# Replacing side chains in an antibody against the ribonuclease P protein

The starting design was an antibody Fv whose two chains sat against neighbouring patches of the ribonuclease P protein component from Candidatus Wildermuthbacteria.

Target sequence: MLPKAYRLSRETDFRAVLKEHKGFREDGLFLKAKKKSGHSLRFGIVVGKNVSLRATKRNRFRRVVSEALQKKLLEIKEGYDAVLIALPKAELKSLAEAEAVLEKLLRKASLLKHNP

Starting design: VH: QVQLTESGPGLVAPSQSLSITCTVSGFSLEKDFIHWVRQPPGKGLEWLVVIEADGETYYNSALKSRLSISKDNSKSQVFLKMNSLQTDDTAMYYCARGRIMEYWGQGTTLTVSS VL: DIELTQSPATLSVTPGDSVSLSCRASQSVGIFFHWYQQKSHESPRLLIKYASRRDSGIPSRFSGSGSGTDFTLSINSVETEDFGMYFCQQAYDYPYTFGGGTKLEIK

Modelled complex:
């Protein structure tokens, strides 16, 4: 899972991100992000029953996305709350696939740092 | 230049309560992270609490019932309150700034003794 | 709480020697792991962040490696200013925790 300091957990903060009009899609993932002041960076990961009716499959999907995101955290611009949403029937077969999808998605959203 | 300066009463009696103040400059207190860490004489470091950039607080569960953190942005100050002090609370107390504690104050000594 | 076990407790070396300090976490912390230096009568100073990244102004003779549970701080060609205490710290879950420290001292 993501480190505690990088988790978006409050329902009100979650809803504020979801109210953003602009979203970005890559394969089975959809991203919304809200600019914040300061240095915080927090992520929520949503995997609904439209991805799978099986809780074990949904939890595995969350873990794979979370692990891929963890590997990218240092490359992401600070000052955002973001939500990653699994699209209907989304499937990520490996960590490597999730990393590739996530990198493309973050680049589309202009959330990657230009220089480290 | 980022600076953090801790100040407190120095010496207190057991069972009393106190407040230790971290006064900051060179950054925006309301947009950043402040941690408190203590170090008993000759011993290691113990993390106590953080106030995060959005104002959320997380406490070391072993001490949570005795600690509270607050801040006054207009004074650029963060306060650590401790209740029910005992002699094993004797330590150097540091405040530190940043998600990963990049900047530390010089520390202030608290001695709890009768 | 996530325990961090540092080893060895003390390293006695001559300036110019290269050394490695170890820290083991009781559960995986990924790369959310930092190293601090503390010289006598000073505050801790961040050295290595996220397991392997030097903080600004840290000399290149310091390097960090590892992920998950096993982490190493390496000092290539120790200088006299490097003697002091070294602490590891995990920032994966609250409470954040520190290792017990390794003292680097002159032989």
């Amino acid at each position: 899972m993501l480190p505690k300091a990088y988790r978006l957990s409050r329902e009100t903060d979650f809803r504020a991100v979801l109210k953003e009009h602009k979203g970005f899609r890559e394969d089975g993932l959809f991203l919304k992000a809200k600019k914040k002041s300061g240095h915080s960076l927090r992520f929520g990961i949503v995997v609904g029953k439209n991805v799978s009716l099986r809780a074990t499959k949904r939890n595995r999907f969350r873990r794979v996305v979370s692990e891929a995101l963890q590997k990218k955290l240092l490359e992401i611009k600070e000052g955002y709350d973001a939500v990653l949403i699994a699209l209907p029937k989304a499937e990520l077969k490996s960590l490597a696939e999730a990393e590739a999808v996530l990198e493309k998605l973050l680049r589309k959203a202009s959330l990657l740092k230009h220089n480290p | 230049q980022v600076q953090l300066t801790e100040s407190g009463p120095g010496l207190v009696a057991p069972s009393q309560s106190l407040s230790i103040t971290c006064t900051v400059s060179g950054f925006s207190l309301e947009k950043d992270f402040i941690h408190w860490v203590r170090q008993p004489p000759g011993k290691g470091l113990e993390w106590l609490v953080v106030i995060e950039a959005d104002g959320e607080t997380y406490y070391n569960s072993a001490l949570k019932s005795r600690l509270s953190i607050s801040k006054d942005n207009s004074k650029s100050q963060v306060f650590l309150k401790m209740n029910s002090l005992q002699t094993d609370d004797t330590a150097m107390y540091y405040c530190a700034r940043g998600r990963i504690m990049e900047y530390w104050g010089q520390g202030t000594t608290l001695t709890v003794s009768s | 709480d996530i325990e961090l076990t540092q080893s060895p407790a003390t390293l006695s070396v001559t300036p110019g020697d290269s050394v490695s300090l170890s820290c083991r976490a009781s559960q995986s912390v990924g790369i959310f792991f930092h190293w601090y230096q503390q010289k006598s009568h000073e505050s801790p100073r961040l050295l290595i962040k996220y397991a392997s990244r030097r903080d600004s102004g840290i000399p290149s003779r310091f390097s960090g490696s590892g992920s998950g549970t096993d982490f190493t701080l390496s000092i290539n060609s120790v200088e006299t200013e490097d003697f002091g205490m070294y602490f590891c710290q995990q920032a994966y879950d609250y409470p954040y925790t520190f290792g017990g420290g390794t003292k680097l001292e002159i032989k």

Numbering runs sequentially along each chain, without an antibody numbering scheme. All structures and outcomes here were computed, not measured.

The light chain covered the target's N-terminus and the helical residues Q70, L73 and L74, largely with aromatic side chains. On the heavy chain, K31 and F33 lay against the target loop at G38 and H39, while R99 reached between that loop and target A5 and Y6. Heavy-chain D54 and E56 formed salt bridges with target R42 and R10, respectively.

Each design was built on the best so far, called the baseline, and compared with it.

## Design 1: heavy-chain E56R and light-chain Y94F

Heavy-chain E56R with light-chain Y94F was predicted to make the antibody bind better. In CDR-H2, the arginine gave up glutamate's salt bridge to target R10 for one to D13, and lay against R10 and R42 despite their like charge. In CDR-L3, phenylalanine kept the contact with target K4 and added A5.

Salt bridges also appeared from heavy-chain E52 to target R42 and from light-chain D93 to target K4, and heavy-chain D54 no longer sat near the like-charged target D13. Better charge pairing may have helped, but neither replacement could be credited alone. Both entered the baseline.

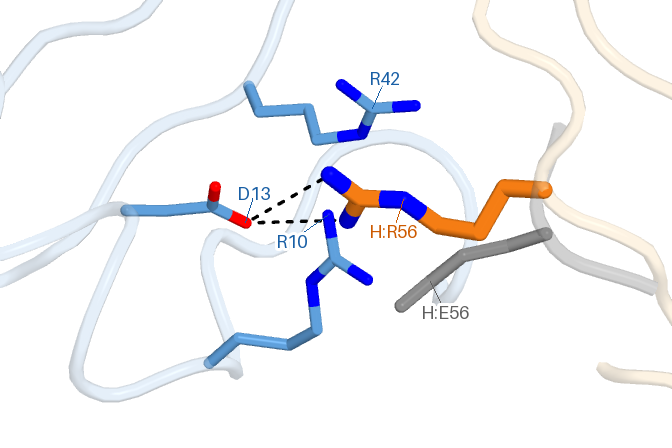
Heavy-chain E56R, with the old side chain in gray, the new one in orange, and target R10, D13 and R42 in blue. Here and below, any dashes link polar atoms that lie close in one sampled model; only those that persist from model to model count as bonds in the text.

## Design 2: heavy-chain D32S and light-chain Y50D

The model suggested that heavy-chain D32S with light-chain Y50D lowered affinity. Serine lost the aspartate's faint touch on target H39. At light-chain position 50, aspartate still met target L74, but a small charged group is a poor partner for leucine, which may explain part of the decline. Neither replacement was kept.

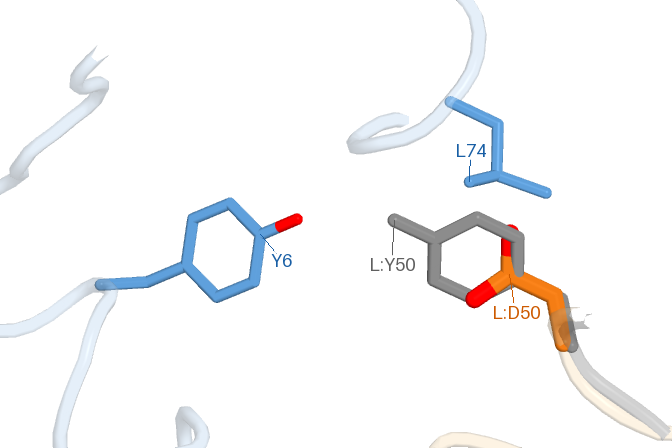
Light-chain Y50D with target Y6 and L74.

## Design 3: heavy-chain R99T

With heavy-chain R99T in place, the antibody fell far below the baseline in predicted binding. This CDR-H3 arginine had rested against target Y6 and hydrogen-bonded to both Y6 and the H39 backbone. Threonine only grazed Y6, and light-chain F94 lost contact with target A5. Threonine was probably too short to link the two target segments, and arginine stayed.

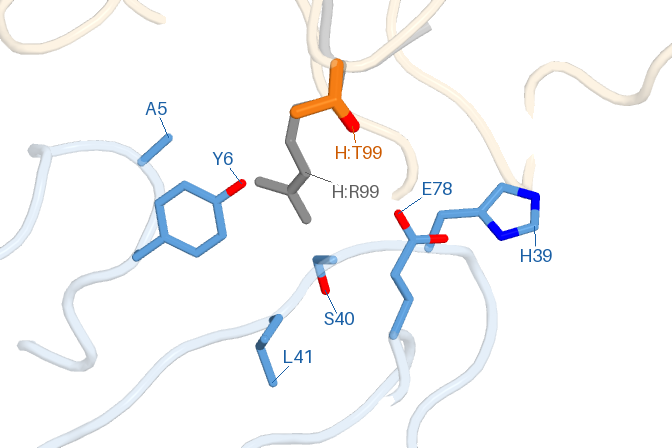
Heavy-chain R99T with target A5, Y6, H39, S40, L41 and E78.

## Design 4: heavy-chain D54A

Heavy-chain D54A was predicted to weaken binding greatly. Alanine made no lasting contact where aspartate had formed a salt bridge with target R42, and the bridge from heavy-chain E52 to R42 vanished too. The two acids seemed to hold that arginine together, so removing one cost both interactions. Aspartate was retained.

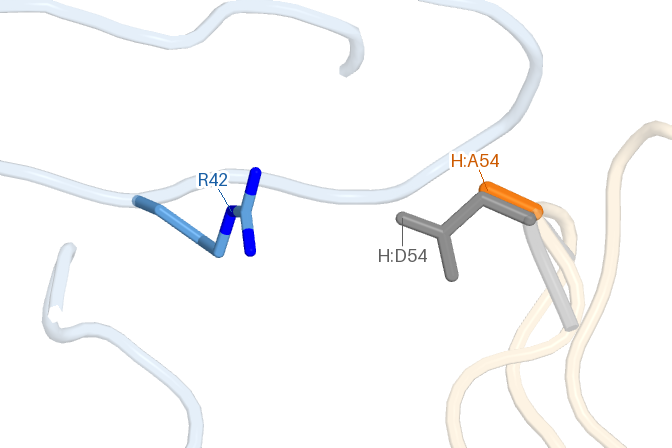
Heavy-chain D54A with target R42.

## Design 5: light-chain F94L

Light-chain F94L made the antibody a poorer binder in the prediction. Leucine lost the ring's contacts with target K4 and A5, and the backbone hydrogen bond between light-chain Y92 and target K4 went with them. Hydrophobicity alone was apparently not enough without a ring's reach and flat face. The baseline stood.

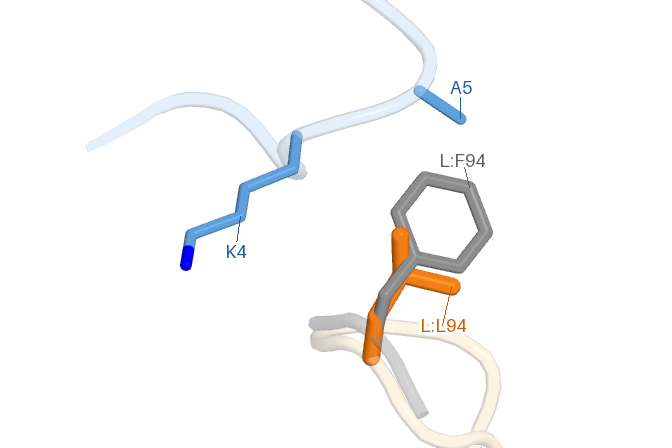
Light-chain F94L with target K4 and A5.

## Design 6: light-chain Y92W

The model suggested that light-chain Y92W raised affinity. Tryptophan kept tyrosine's packing against target M1, L2 and P3 and its backbone hydrogen bond with K4, and also reached Q70. The broader ring probably outweighed two losses: the hydrogen bond to the target M1 backbone and the salt bridge from light-chain D93 to target K4. This became the baseline.

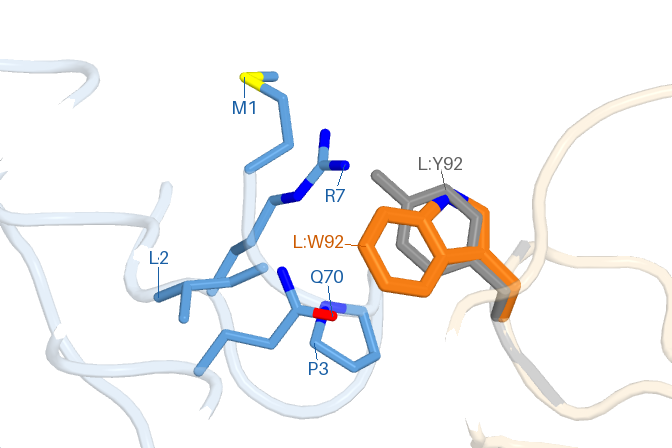
Light-chain Y92W with target M1, L2, P3, R7 and Q70.

## Design 7: light-chain W92F and F94G

Carrying light-chain W92F and F94G, the antibody was predicted to perform far worse than the baseline. Phenylalanine held target M1 and P3 but lost L2, Q70 and the backbone bond to K4, while glycine left K4 and A5 without its predecessor's ring. A hydrogen bond from light-chain Y50 to target Y6 returned, evidently too little to offset shrinking both CDR-L3 side chains. The pair was discarded.

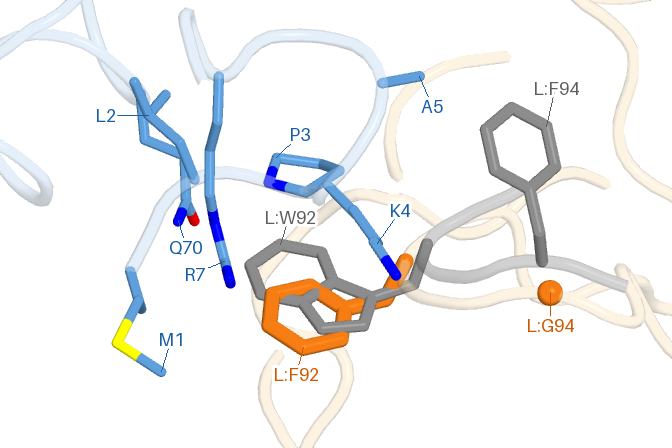
Light-chain W92F and F94G with target M1, L2, P3, K4, A5, R7 and Q70.

## Design 8: heavy-chain I100T and light-chain F32W

Heavy-chain I100T with light-chain F32W was predicted to strengthen binding. Heavy-chain position 100 had no stable target contact with either residue. In CDR-L1, tryptophan kept the packing against target P3, Y6 and L73, added L74, and hydrogen-bonded to Q70 where phenylalanine had simply rested against it. An indole offers both a wide nonpolar face and a hydrogen-bond donor, making it the likelier contributor, though it was never tested alone. Both replacements joined the baseline.

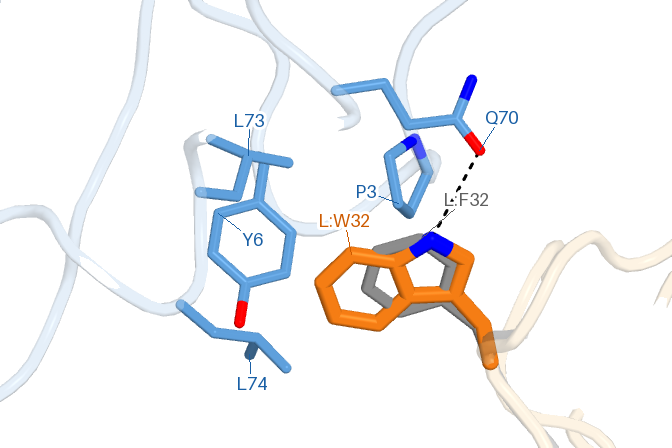
Light-chain F32W with target P3, Y6, Q70, L73 and L74.

## Design 9: heavy-chain R56L and light-chain Y50L

Heavy-chain R56L with light-chain Y50L gave poorer predicted binding. The heavy-chain leucine still touched target R10 and removed the crowding of positive charges, but lost the D13 salt bridge and the packing against R42. The light-chain leucine still met target L74, although light-chain W32 no longer did. Either replacement could have been responsible, and neither was kept.

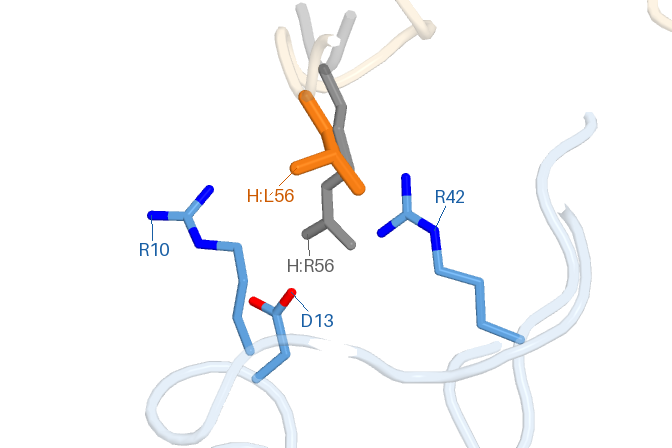
Heavy-chain R56L with target R10, D13 and R42.

## Design 10: heavy-chain R99L and light-chain A91I

The model suggested that heavy-chain R99L with light-chain A91I reduced affinity. Leucine stayed against target Y6 but could not reproduce arginine's hydrogen bonds or the salt bridge it made in this baseline with target E78. Heavy-chain F33 also lost target H39, and heavy-chain D54 and R56 lost their hold on target R42. Light-chain position 91 only brushed target P3 before and after, so the missing arginine was the more plausible cause. The baseline was unchanged.

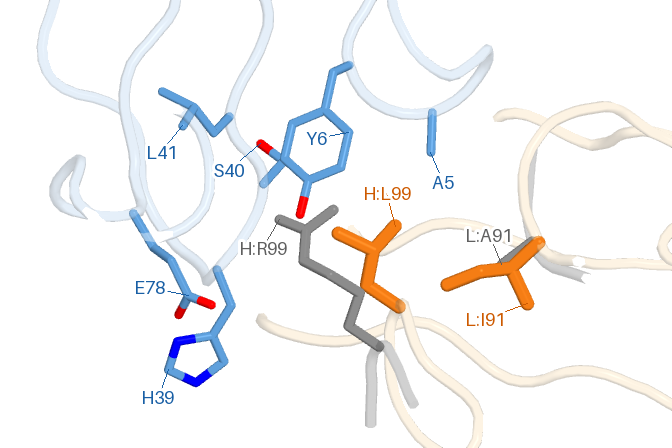
Heavy-chain R99L, made alongside light-chain A91I, with target A5, Y6, H39, S40, L41 and E78.

## Design 11: heavy-chain K31Y

With heavy-chain K31Y, the antibody roughly matched the baseline in predicted binding. Tyrosine added target S37 to the G38 contact and preserved the backbone hydrogen bond with H39. That bond needs no particular side chain, which may explain the tolerance. Lysine remained.

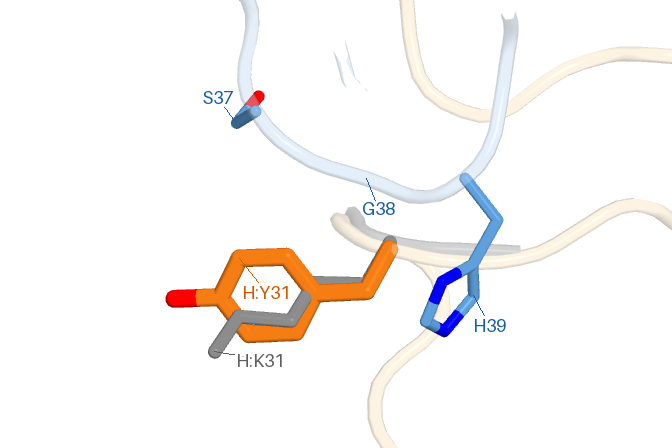
Heavy-chain K31Y with target S37, G38 and H39.

## Design 12: light-chain R53G

Light-chain R53G was predicted to leave binding about the same. Glycine lost this CDR-L2 position's contact with target L74. Light-chain W32 also lost L74 and traded its hydrogen bond to target Q70 for packing, while heavy-chain R99 lost its hydrogen bond to target Y6. The contacts did not explain why this cost so little. The replacement was not adopted.

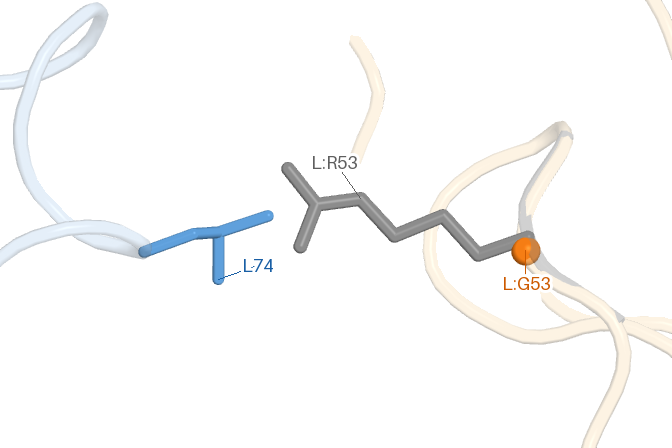
Light-chain R53G with target L74.

## Design 13: heavy-chain E52S

Heavy-chain E52S made the antibody bind less well in the model. Glutamate had supplied a hydrogen bond to target S40 and a salt bridge to R42, whereas the short, neutral serine scarcely reached S40. Heavy-chain K31 also slipped off target G38. As with heavy-chain D54A, removing an acid facing target R42 appeared costly, and glutamate stayed.

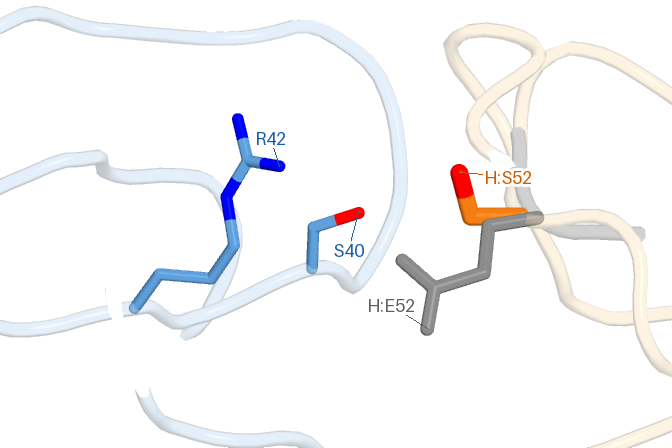
Heavy-chain E52S with target S40 and R42.

## Design 14: light-chain G30A

The model suggested that light-chain G30A left affinity about where it was. Both residues only skimmed target Q70, so the added methyl group apparently found little to do. The hydrogen bond from light-chain W32 to target Q70 disappeared without an evident penalty. Glycine was retained.

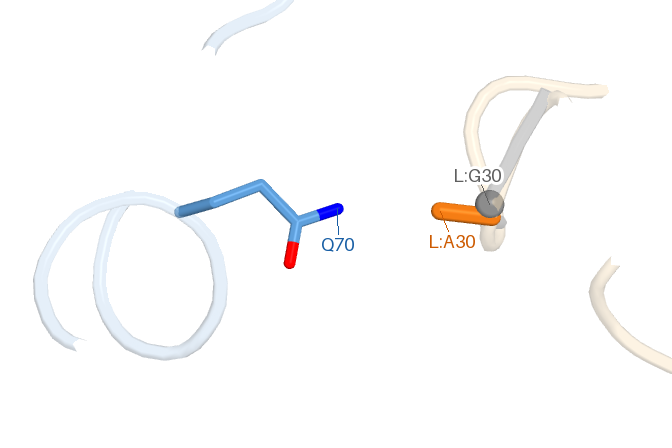
Light-chain G30A with target Q70.

## Design 15: light-chain A91T and F94Y

With light-chain A91T and F94Y, predicted binding was about level with the baseline. Threonine, like alanine, hardly met target P3. Tyrosine kept target K4 but lost A5, and the hydrogen bond from light-chain W32 to target Q70 was again absent. Either ring therefore seemed acceptable at light-chain position 94, hinting that heavy-chain E56R mattered more in design 1. Neither replacement was carried forward.

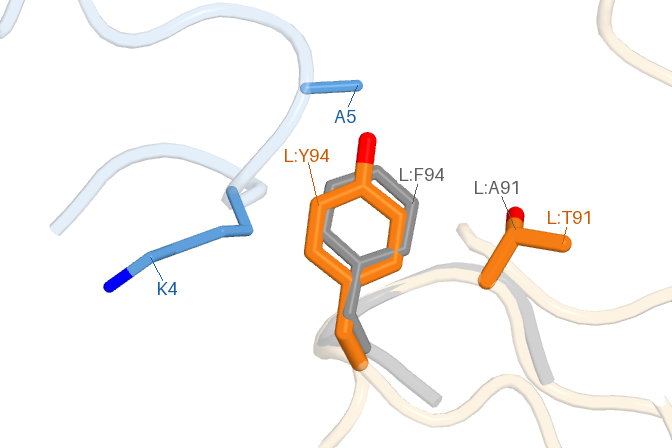
Light-chain F94Y, made alongside A91T, with target K4 and A5.

## The best design and what the target wants

Design 8 was the best overall, with a confidently modelled interface and far better predicted binding than the start. It carried heavy-chain E56R and I100T and light-chain F32W, Y92W and Y94F.

Final design: VH: QVQLTESGPGLVAPSQSLSITCTVSGFSLEKDFIHWVRQPPGKGLEWLVVIEADGRTYYNSALKSRLSISKDNSKSQVFLKMNSLQTDDTAMYYCARGRTMEYWGQGTTLTVSS VL: DIELTQSPATLSVTPGDSVSLSCRASQSVGIWFHWYQQKSHESPRLLIKYASRRDSGIPSRFSGSGSGTDFTLSINSVETEDFGMYFCQQAWDFPYTFGGGTKLEIK

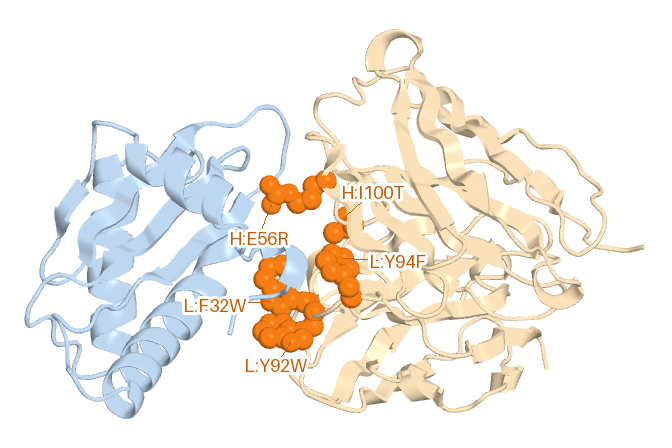
The final complex, with the target in pale blue, the antibody in pale orange and side chains that differ from the start as orange spheres.

On the light chain, the predictions favored broad aromatic rings: tryptophan at 92 over the target's N-terminus, phenylalanine or tyrosine at 94 against target K4, and probably tryptophan at 32 between target P3, Y6 and the helix bearing L73 and L74. Tyrosine at 50 looked worth keeping, though it was only replaced in pairs.

On the heavy chain, they favored long reach and matched charges: R99 spanning target Y6, H39 and E78, the acids E52 and D54 facing target R42, and probably R56 reaching target D13. Heavy-chain 31 and light-chain 30 and 53 tolerated the replacements tried. The changes to avoid, on these predictions, were shrinking the CDR-L3 rings, neutralizing either acid facing target R42, and exchanging heavy-chain R99 for a shorter, uncharged side chain.